The surface that the binder covered on RimM, a bacterial ribosome maturation factor, was formed by short stretches of strand and the loops around them. It was largely nonpolar and rich in proline, with a few polar and acidic side chains among the hydrophobic ones. The binder was a helical minibinder of 75 residues. All structures were computed rather than measured, so every effect on binding should be read as a prediction.

Target sequence: MAPEDDLVLVGRVTGAHGIRGGVKVHSYAESTALYRIGEGIMLTLPDGTVATLAVQWVKPHGRALLMGLESVTDRNQAEDLVGASLFVERSRLPALEADTYYWTDLVGLDVYDPAGSRLGSLDGVIPTPGNDVYVVKGDVDGRPRELLIPAVGDVVLSIDIAGKTMVVELPEGLQDC

Starting binder sequence: GPTKKDFFEKAEQVAKDAESKLFEKKIRKAKADKGNMVTAPMLMAQLAKETDKREEVLYNLGLLIDMYKEIKRQQ

Co-folded model of the target and the binder:
Amino acid sequence: MAPEDDLVLVGRVTGAHGIRGGVKVHSYAESTALYRIGEGIMLTLPDGTVATLAVQWVKPHGRALLMGLESVTDRNQAEDLVGASLFVERSRLPALEADTYYWTDLVGLDVYDPAGSRLGSLDGVIPTPGNDVYVVKGDVDGRPRELLIPAVGDVVLSIDIAGKTMVVELPEGLQDC
Amino acid sequence: GPTKKDFFEKAEQVAKDAESKLFEKKIRKAKADKGNMVTAPMLMAQLAKETDKREEVLYNLGLLIDMYKEIKRQQ
Repeated sequence: MAPEDDLVLVGRVTGAHGIRGGVKVHSYAESTALYRIGEGIMLTLPDGTVATLAVQWVKPHGRALLMGLESVTDRNQAEDLVGASLFVERSRLPALEADTYYWTDLVGLDVYDPAGSRLGSLDGVIPTPGNDVYVVKGDVDGRPRELLIPAVGDVVLSIDIAGKTMVVELPEGLQDC
Repeated sequence: GPTKKDFFEKAEQVAKDAESKLFEKKIRKAKADKGNMVTAPMLMAQLAKETDKREEVLYNLGLLIDMYKEIKRQQ
């Protein structure tokens, strides 16, 4: 079952950690405050199963988070969660900085160059330290392509969530990449 | 604060660490083209599509974008 529109994808389980059921989470949110102890996180497992599990503990681990979840108490249970997507209600998200956006607001935007040529649709967001990279999939010059677009103002010229469009200017030096 | 020189050195080093002579050359061309800063993050993103060191390149792309933003803020 797909999450409802008022749910926001905030991370993904990338591995098991330890022998007591901890999971390694790639978080799209920069703040651990989103993952409050005792609050539920909705997981959509790769097989389509949906579960809401309370966070029992969380700690930073390099560029990822380690997390304990309700009812997940051994490594086998943690491994069963690898690939799960984590969602929270939008109302629990921290206030956004100017010109920042949540992933679910961006997915599906039509992406154009400034001349009005369509580059594709925004398929996802790759978090990096403090910055996002947008994944745009579609045709460029009649060929299927994947474009990775760093979120810088000279490249991403505009984002219109209500109009479902993004305008991106590709630098001239990218020919034949 | 970081300089345009620091920025391009970072970008070149990432391409070098990813073992891509092609992208090293493209980044040097962007630098020589009046220090075209916007092209370097875009080249780094394209490198991430083509390398087996994707996670390392993306991590450093994030740092490069931070440098870009700081340099623009100083202007």

The target's strands contributed Ile126, Glu146, Leu148 and Pro150, and its loops contributed Pro129 to Asn131, Ala151, Val152, Asp154, Val155 and much of the segment from Pro171 to Cys177. Helices 3 and 4 of the binder lay against this surface. Throughout, residues numbered above 100 belong to the target and the others to the binder. Each mutant was compared with its parent, the best design up to that point, and only an improvement replaced the parent.

## Mutant 1: Ala45 and Lys49

Ala45 to Ser, combined with Lys49 to Val, was predicted to be deleterious. In the parent, both helix 3 residues rested on target Leu148, and Lys49 also hydrogen-bonded to the backbone of Glu146. A valine side chain cannot form that bond, but the mutant could not be placed reliably on the target, and neither substitution could be singled out.

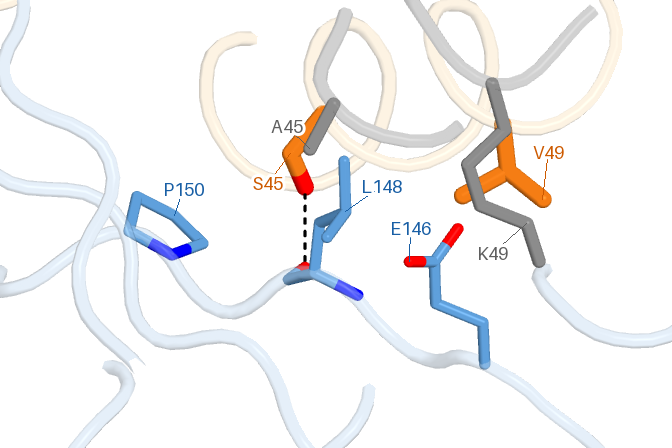
Ala45 to Ser and Lys49 to Val near Glu146, Leu148 and Pro150, with old side chains gray, new ones orange and target residues blue. Only one of the repeated predictions is pictured each time, with dashes for its possible hydrogen bonds; the text counts only contacts that most of the models share.

## Mutant 2: Leu58 and Tyr59

Changing both Leu58 and Tyr59 to Val was predicted to be strongly deleterious. These helix 4 residues had covered target Ile126 and Pro129, respectively. Valine is shorter and less suited to a helix, which may have mattered, although no dependable complex was obtained.

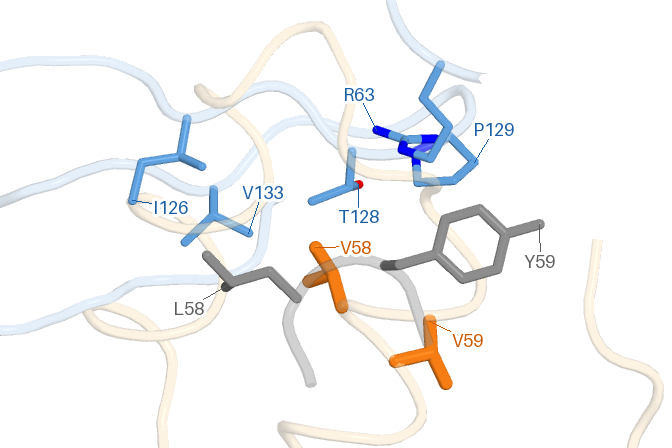
Leu58 to Val and Tyr59 to Val, overlaid on the parent's pose near target Ile126 and Pro129.

## Mutant 3: Val38 and Gln46

The pairing of Val38 to Lys with Gln46 to Ile, both in helix 3, was predicted to be deleterious. Val38 had lain against target Asp154 and Pro171, whereas Gln46 only grazed Leu174. The mutant's binding mode was uncertain, leaving no evidence that the lysine paired with the nearby aspartate.

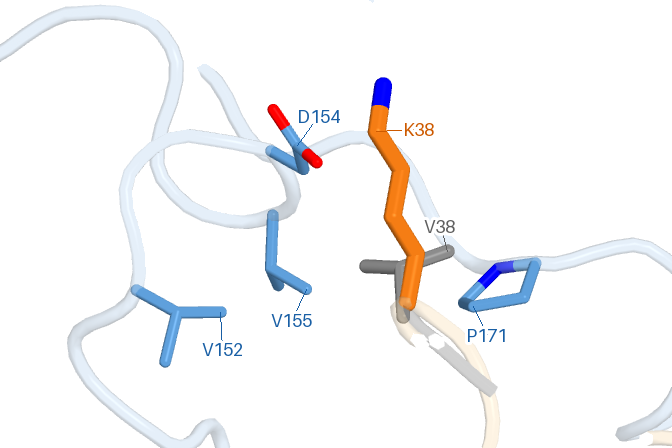
Val38 to Lys, overlaid on the parent's pose near target Asp154 and Pro171.

## Mutant 4: Lys49 and Leu58

Lys49 to Thr and Leu58 to Ala were together predicted to be deleterious. The shorter side chains probably fell short of their former partners, target Glu146 and Leu148 for position 49 and Ile126 for position 58. Without a trustworthy model of the complex, this remained an inference.

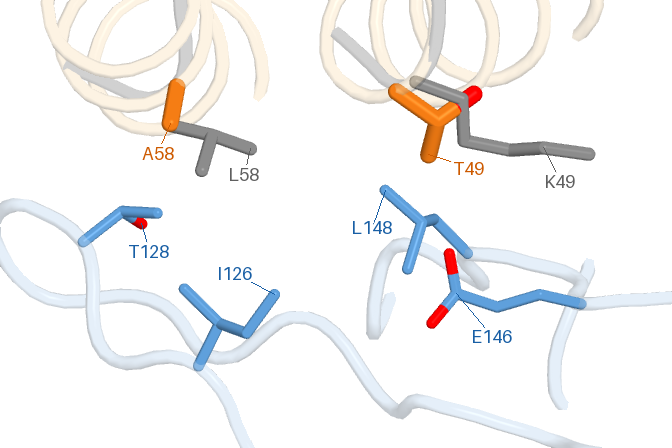
Lys49 to Thr and Leu58 to Ala, overlaid on the parent's pose near target Ile126, Glu146 and Leu148.

## Mutant 5: Ile65

On its own, Ile65 to Gln was predicted to be deleterious. The isoleucine had projected from helix 4 toward target Asn131, Pro150 and Val152. The mutant's placement was unresolved, but a polar amide was plausibly a poor partner for proline and valine, since burying it means giving up hydrogen bonds to water.

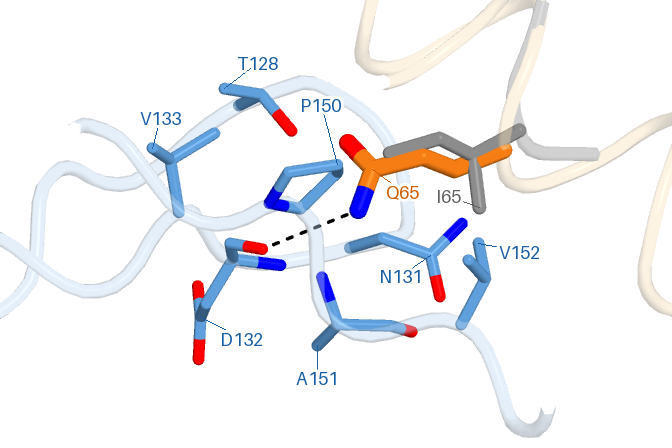
Ile65 to Gln beside target Asn131, Pro150 and Val152.

## Mutant 6: Lys49

The substitution Lys49 to Tyr was predicted to be deleterious. It put a rigid ring where a flexible chain had lain along target Glu146 and Leu148 and bonded to the backbone. No reliable structure showed how the ring was accommodated.

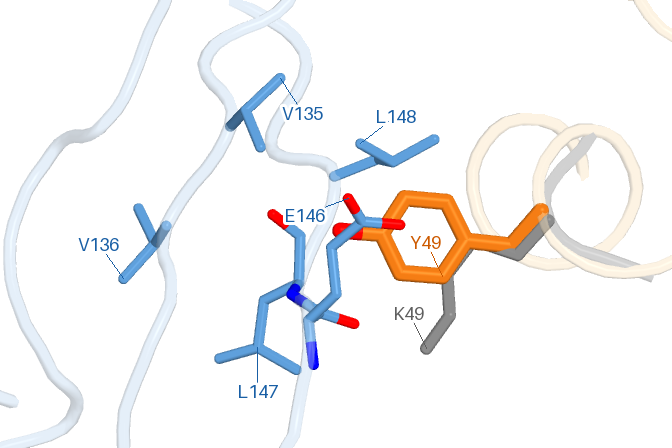
Lys49 to Tyr, overlaid on the parent's pose near target Glu146 and Leu148.

## Mutant 7: Thr39 and Ile65

Thr39 to Leu with Ile65 to Met was predicted to be strongly beneficial, and this mutant became the parent. On helix 3, Thr39 had scarcely reached target Pro171, whereas Leu39 lay against Pro171, Gly173 and Leu174. Met65 kept the isoleucine's partners and added Ala151. Elsewhere, Lys29 gained a hydrogen bond to the backbone of target Asp176, Ala45 met Pro150, and Gln46 settled against Leu174. Fuller nonpolar packing seemed the likely cause, though the share of each substitution was unknown.

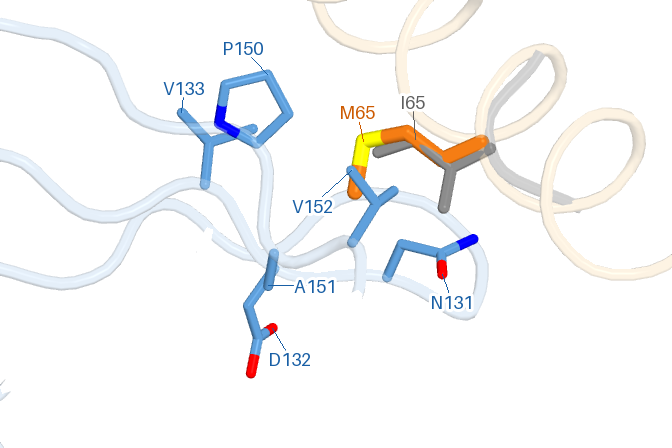
Ile65 to Met beside target Asn131, Pro150, Ala151 and Val152.

## Mutant 8: Met42 and Met65

Combining Met42 to Val with Met65 to Lys was predicted to be strongly deleterious. Met42 had reached from helix 3 into a hydrophobic cluster of target Pro150, Val155, Pro171 and Leu174. Valine may have left that space underfilled, and lysine may have brought a charge against Pro150 and Val152. The modelled complex was too uncertain to distinguish these possibilities.

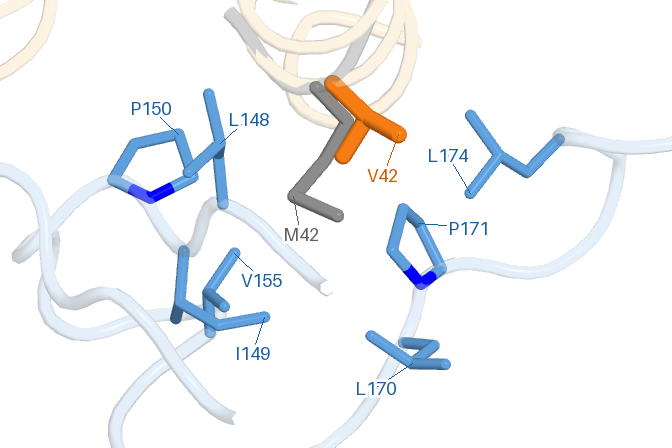
Met42 to Val, overlaid on the parent's pose near target Pro150, Val155, Pro171 and Leu174.

## Mutant 9: Leu58 and Asp66

Leu58 to Phe, made alongside Asp66 to Pro, was predicted to be strongly deleterious. Phe58 retained target Ile126 and also reached Leu148, but Pro66 lost the aspartate's hydrogen bond to Asn131. Gln46 and Gly62 gained hydrogen bonds to the target backbone, while some contacts with Leu174, Asp176 and Cys177 disappeared. These mixed changes did not readily explain so large an effect. Proline, which lacks a backbone amide hydrogen, may have destabilized helix 4.

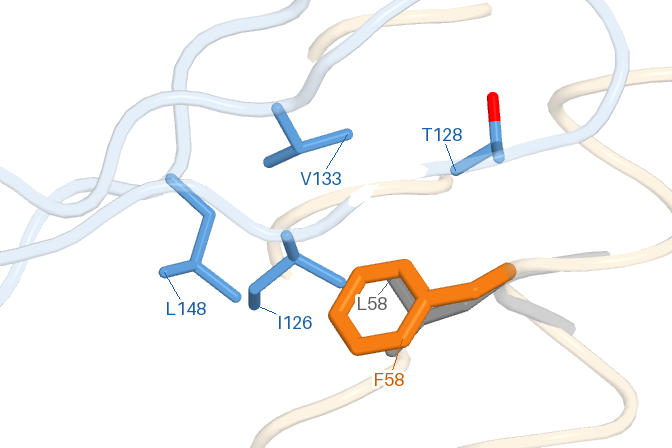
Leu58 to Phe beside target Ile126 and Leu148.

## Mutant 10: Lys49

Changing Lys49 to Phe was predicted to be strongly deleterious. The lysine had touched target Leu148 and donated a hydrogen bond to the Glu146 backbone. A phenyl ring has no such donor, which offered a possible explanation, although the binder found no well-defined position.

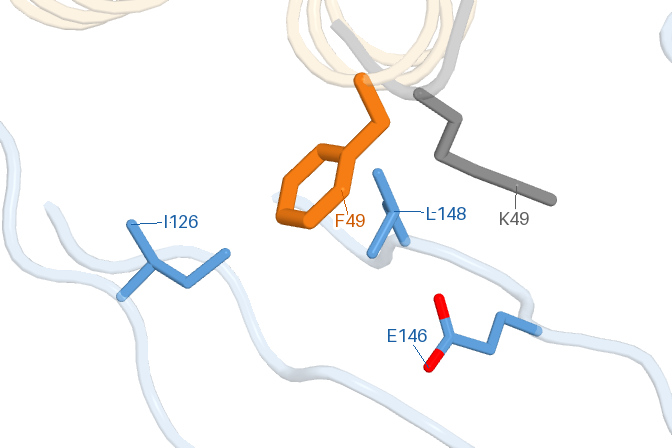
Lys49 to Phe beside target Ile126, Glu146 and Leu148.

## Mutant 11: Ala48

Ala48 to Thr was predicted to be neutral and was not retained. Either side chain at this helix 3 position only brushed target Leu148, as expected at the rim of an interface. The bond from Lys29 to target Asp176 lapsed at no apparent cost, as did the contacts of Leu43 with Leu174 and Met65 with Ala151.

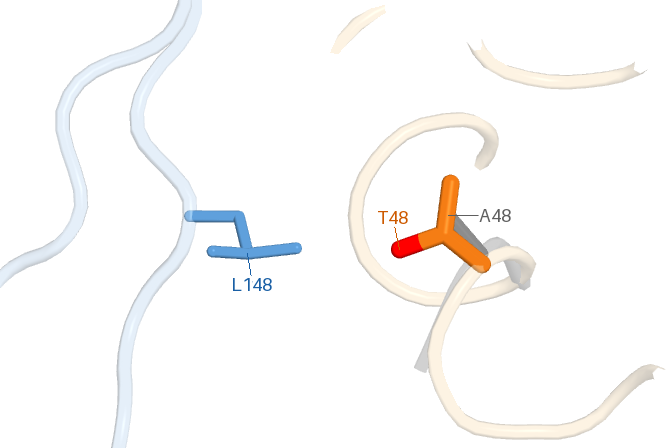
Ala48 to Thr beside target Leu148.

## Mutant 12: Met65

The exchange of Met65 to Tyr was predicted to be strongly deleterious. Methionine had fitted among target Asn131, Pro150, Ala151 and Val152, and no credible arrangement emerged for tyrosine. Taken with the glutamine and lysine mutants, this suggested a site suited to aliphatic side chains and intolerant of polarity or aromatic bulk.

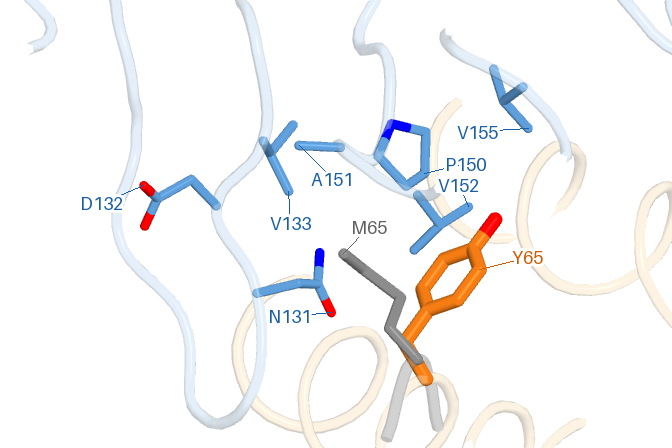
Met65 to Tyr beside target Asn131, Pro150, Ala151 and Val152.

## Mutant 13: Lys29 and Gln46

Together, Lys29 to Asn and Gln46 to Tyr were predicted to be neutral, so the parent was kept. Asn29, in helix 2, gave up the backbone bond to target Asp176. Tyr46 stayed on Leu174 and, along with binder Phe23, touched Cys177, which Leu43 released. Either the gains and losses cancelled, or these contacts mattered little.

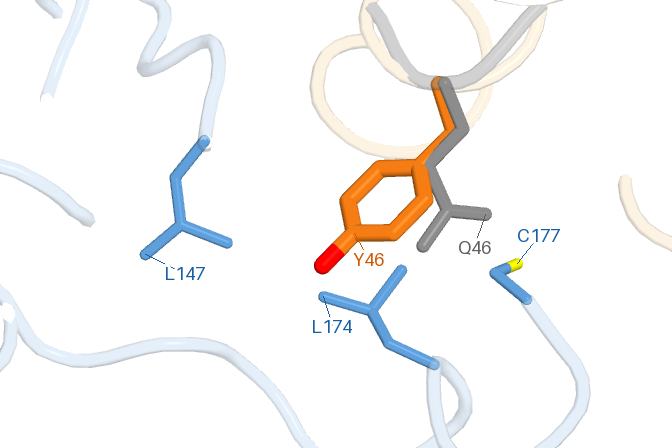
Gln46 to Tyr beside target Leu174 and Cys177.

## Mutant 14: Val38

Val38 to Leu was predicted to be deleterious. The longer side chain left target Pro171 for Asp154 and Val155. At the same time Pro41 lost touch with target Pro150, Met42 with Val155, and Lys29 with Asp176, suggesting that the added bulk disturbed the seating of helix 3.

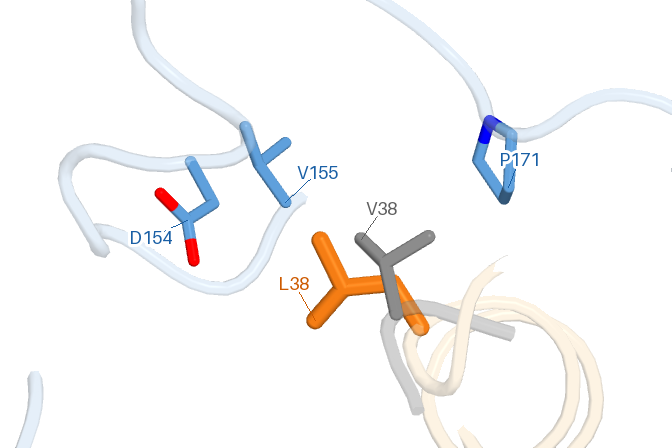
Val38 to Leu beside target Asp154, Val155 and Pro171.

## Mutant 15: Lys49

Lys49 to Tyr, now in the parent carrying Leu39 and Met65, was predicted to be strongly deleterious. The tyrosine lay against target Glu146 and Leu148 and hydrogen-bonded to Glu146, but the lysine's bond to the backbone was gone. The contacts alone hardly accounted for the penalty. Loss of that bond, or of a positive charge near the glutamate, would fit every replacement tried here.

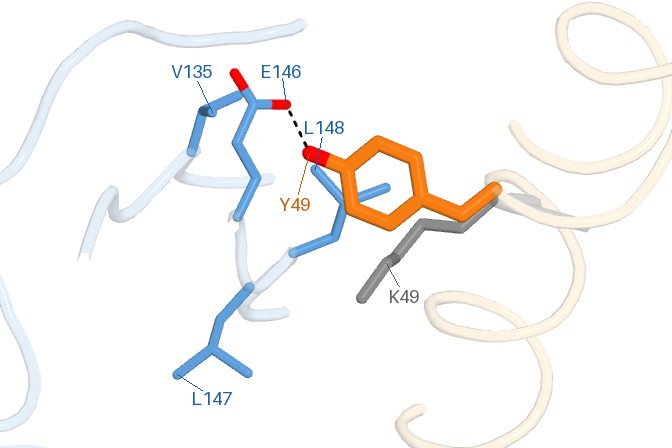
Lys49 to Tyr beside target Glu146, Leu147 and Leu148.

## Mutant 16: Asp66

Changing Asp66 to Ile was predicted to be beneficial, and the substitution was carried forward. The aspartate's hydrogen bond to target Asn131 gave way to packing against Gly130. Gly62 and Lys29 also lost their hydrogen bonds, and Leu43 parted from target Leu174. Glycine leaves the loop backbone accessible, and covering it with a nonpolar group may have been worth more than polar bonds that compete with water.

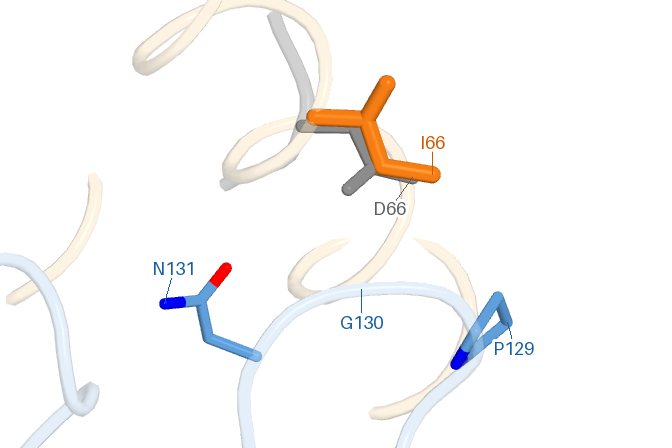
Asp66 to Ile beside target Pro129, Gly130 and Asn131.

## Mutant 17: Glu9 and Pro41

Glu9 to Lys with Pro41 to Leu was predicted to be beneficial, and both entered the parent. Position 9, in helix 1, made no lasting contact with the target in either form. Pro41 had touched target Pro150, whereas Leu41 rested on Val152, and contacts of Val38 with Asp154 and Met42 with Val155 were lost. New packing or a more regular helix 3 could explain the gain, though an effect of the charge reversal was not excluded.

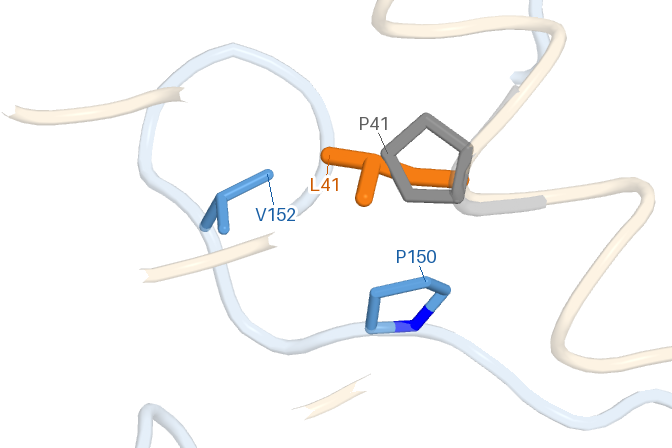
Pro41 to Leu near target Pro150 and Val152, with the previous binder overlaid on the new pose.

## Mutant 18: Val38 and Gln46

Val38 to Asp and Gln46 to Ser were jointly predicted to be strongly deleterious. Where valine had sat against target Pro171, aspartate only skimmed Pro171, Glu172 and Gly173, and Ser46 lost the glutamine's contact with Cys177. Reduced packing and repulsion from Glu172 were both plausible causes.

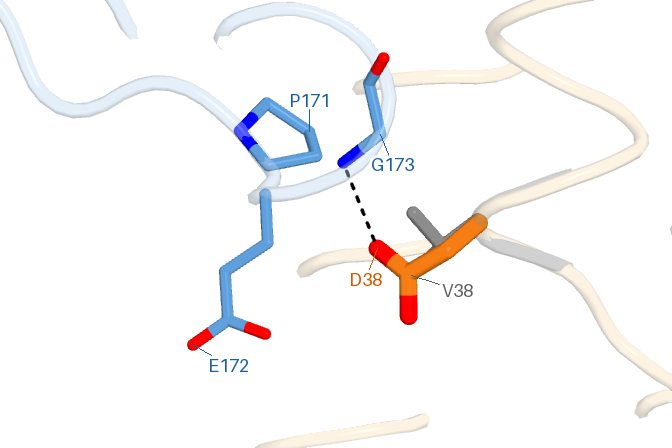
Val38 to Asp near target Pro171, Glu172 and Gly173, with the parent overlaid on the mutant's pose.

## The preferred design and its interface

The best design of the series was mutant 17, which carried Glu9 to Lys, Thr39 to Leu, Pro41 to Leu, Ile65 to Met and Asp66 to Ile. Relative to the start, this set was predicted to be strongly beneficial, and its interface was modelled with confidence.

Final binder sequence: GPTKKDFFKKAEQVAKDAESKLFEKKIRKAKADKGNMVLALMLMAQLAKETDKREEVLYNLGLLMIMYKEIKRQQ

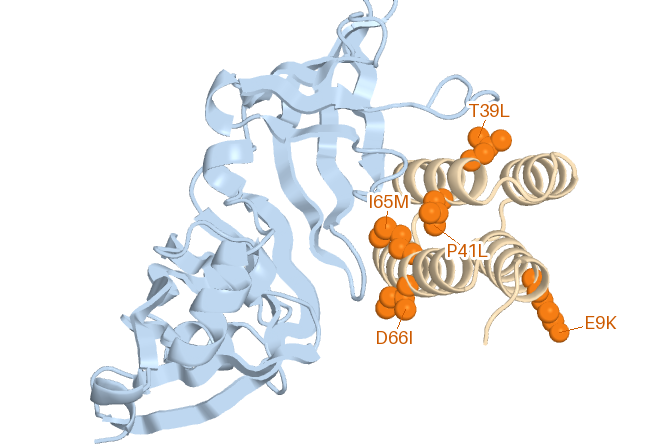
The final complex, with the target pale blue, the binder pale orange and side chains that differ from the start as orange spheres.

The predictions favored a mainly nonpolar face spread over two helices. On helix 3, this meant a compact valine at 38 against target Pro171, leucines at 39 and 41 over Leu174 and Val152, methionine at 42 between Pro150 and Pro171, and alanine at 45 over Leu148. On helix 4, it meant Leu58 on target Ile126, Tyr59 and Leu63 on Pro129, a flexible hydrophobic residue at 65 beside Pro150 and Val152, and isoleucine at 66 over Gly130. Among the polar contacts, lysine at 49, bonded to the Glu146 backbone, had the clearest support, while the hydrogen bonds from Tyr68 to Asp154 and Lys69 to Asn131 persisted untested.

Single substitutions argued against aromatic rings at 49, glutamine or tyrosine at 65, and the larger leucine at 38. Paired substitutions also counted, less conclusively, against charge at 38 or 65, shorter side chains at 42, 49, 58 and 59, and proline within either binding helix. The predictions left the most latitude at positions 29, 46 and 48, where asparagine, tyrosine and threonine, respectively, were tolerated.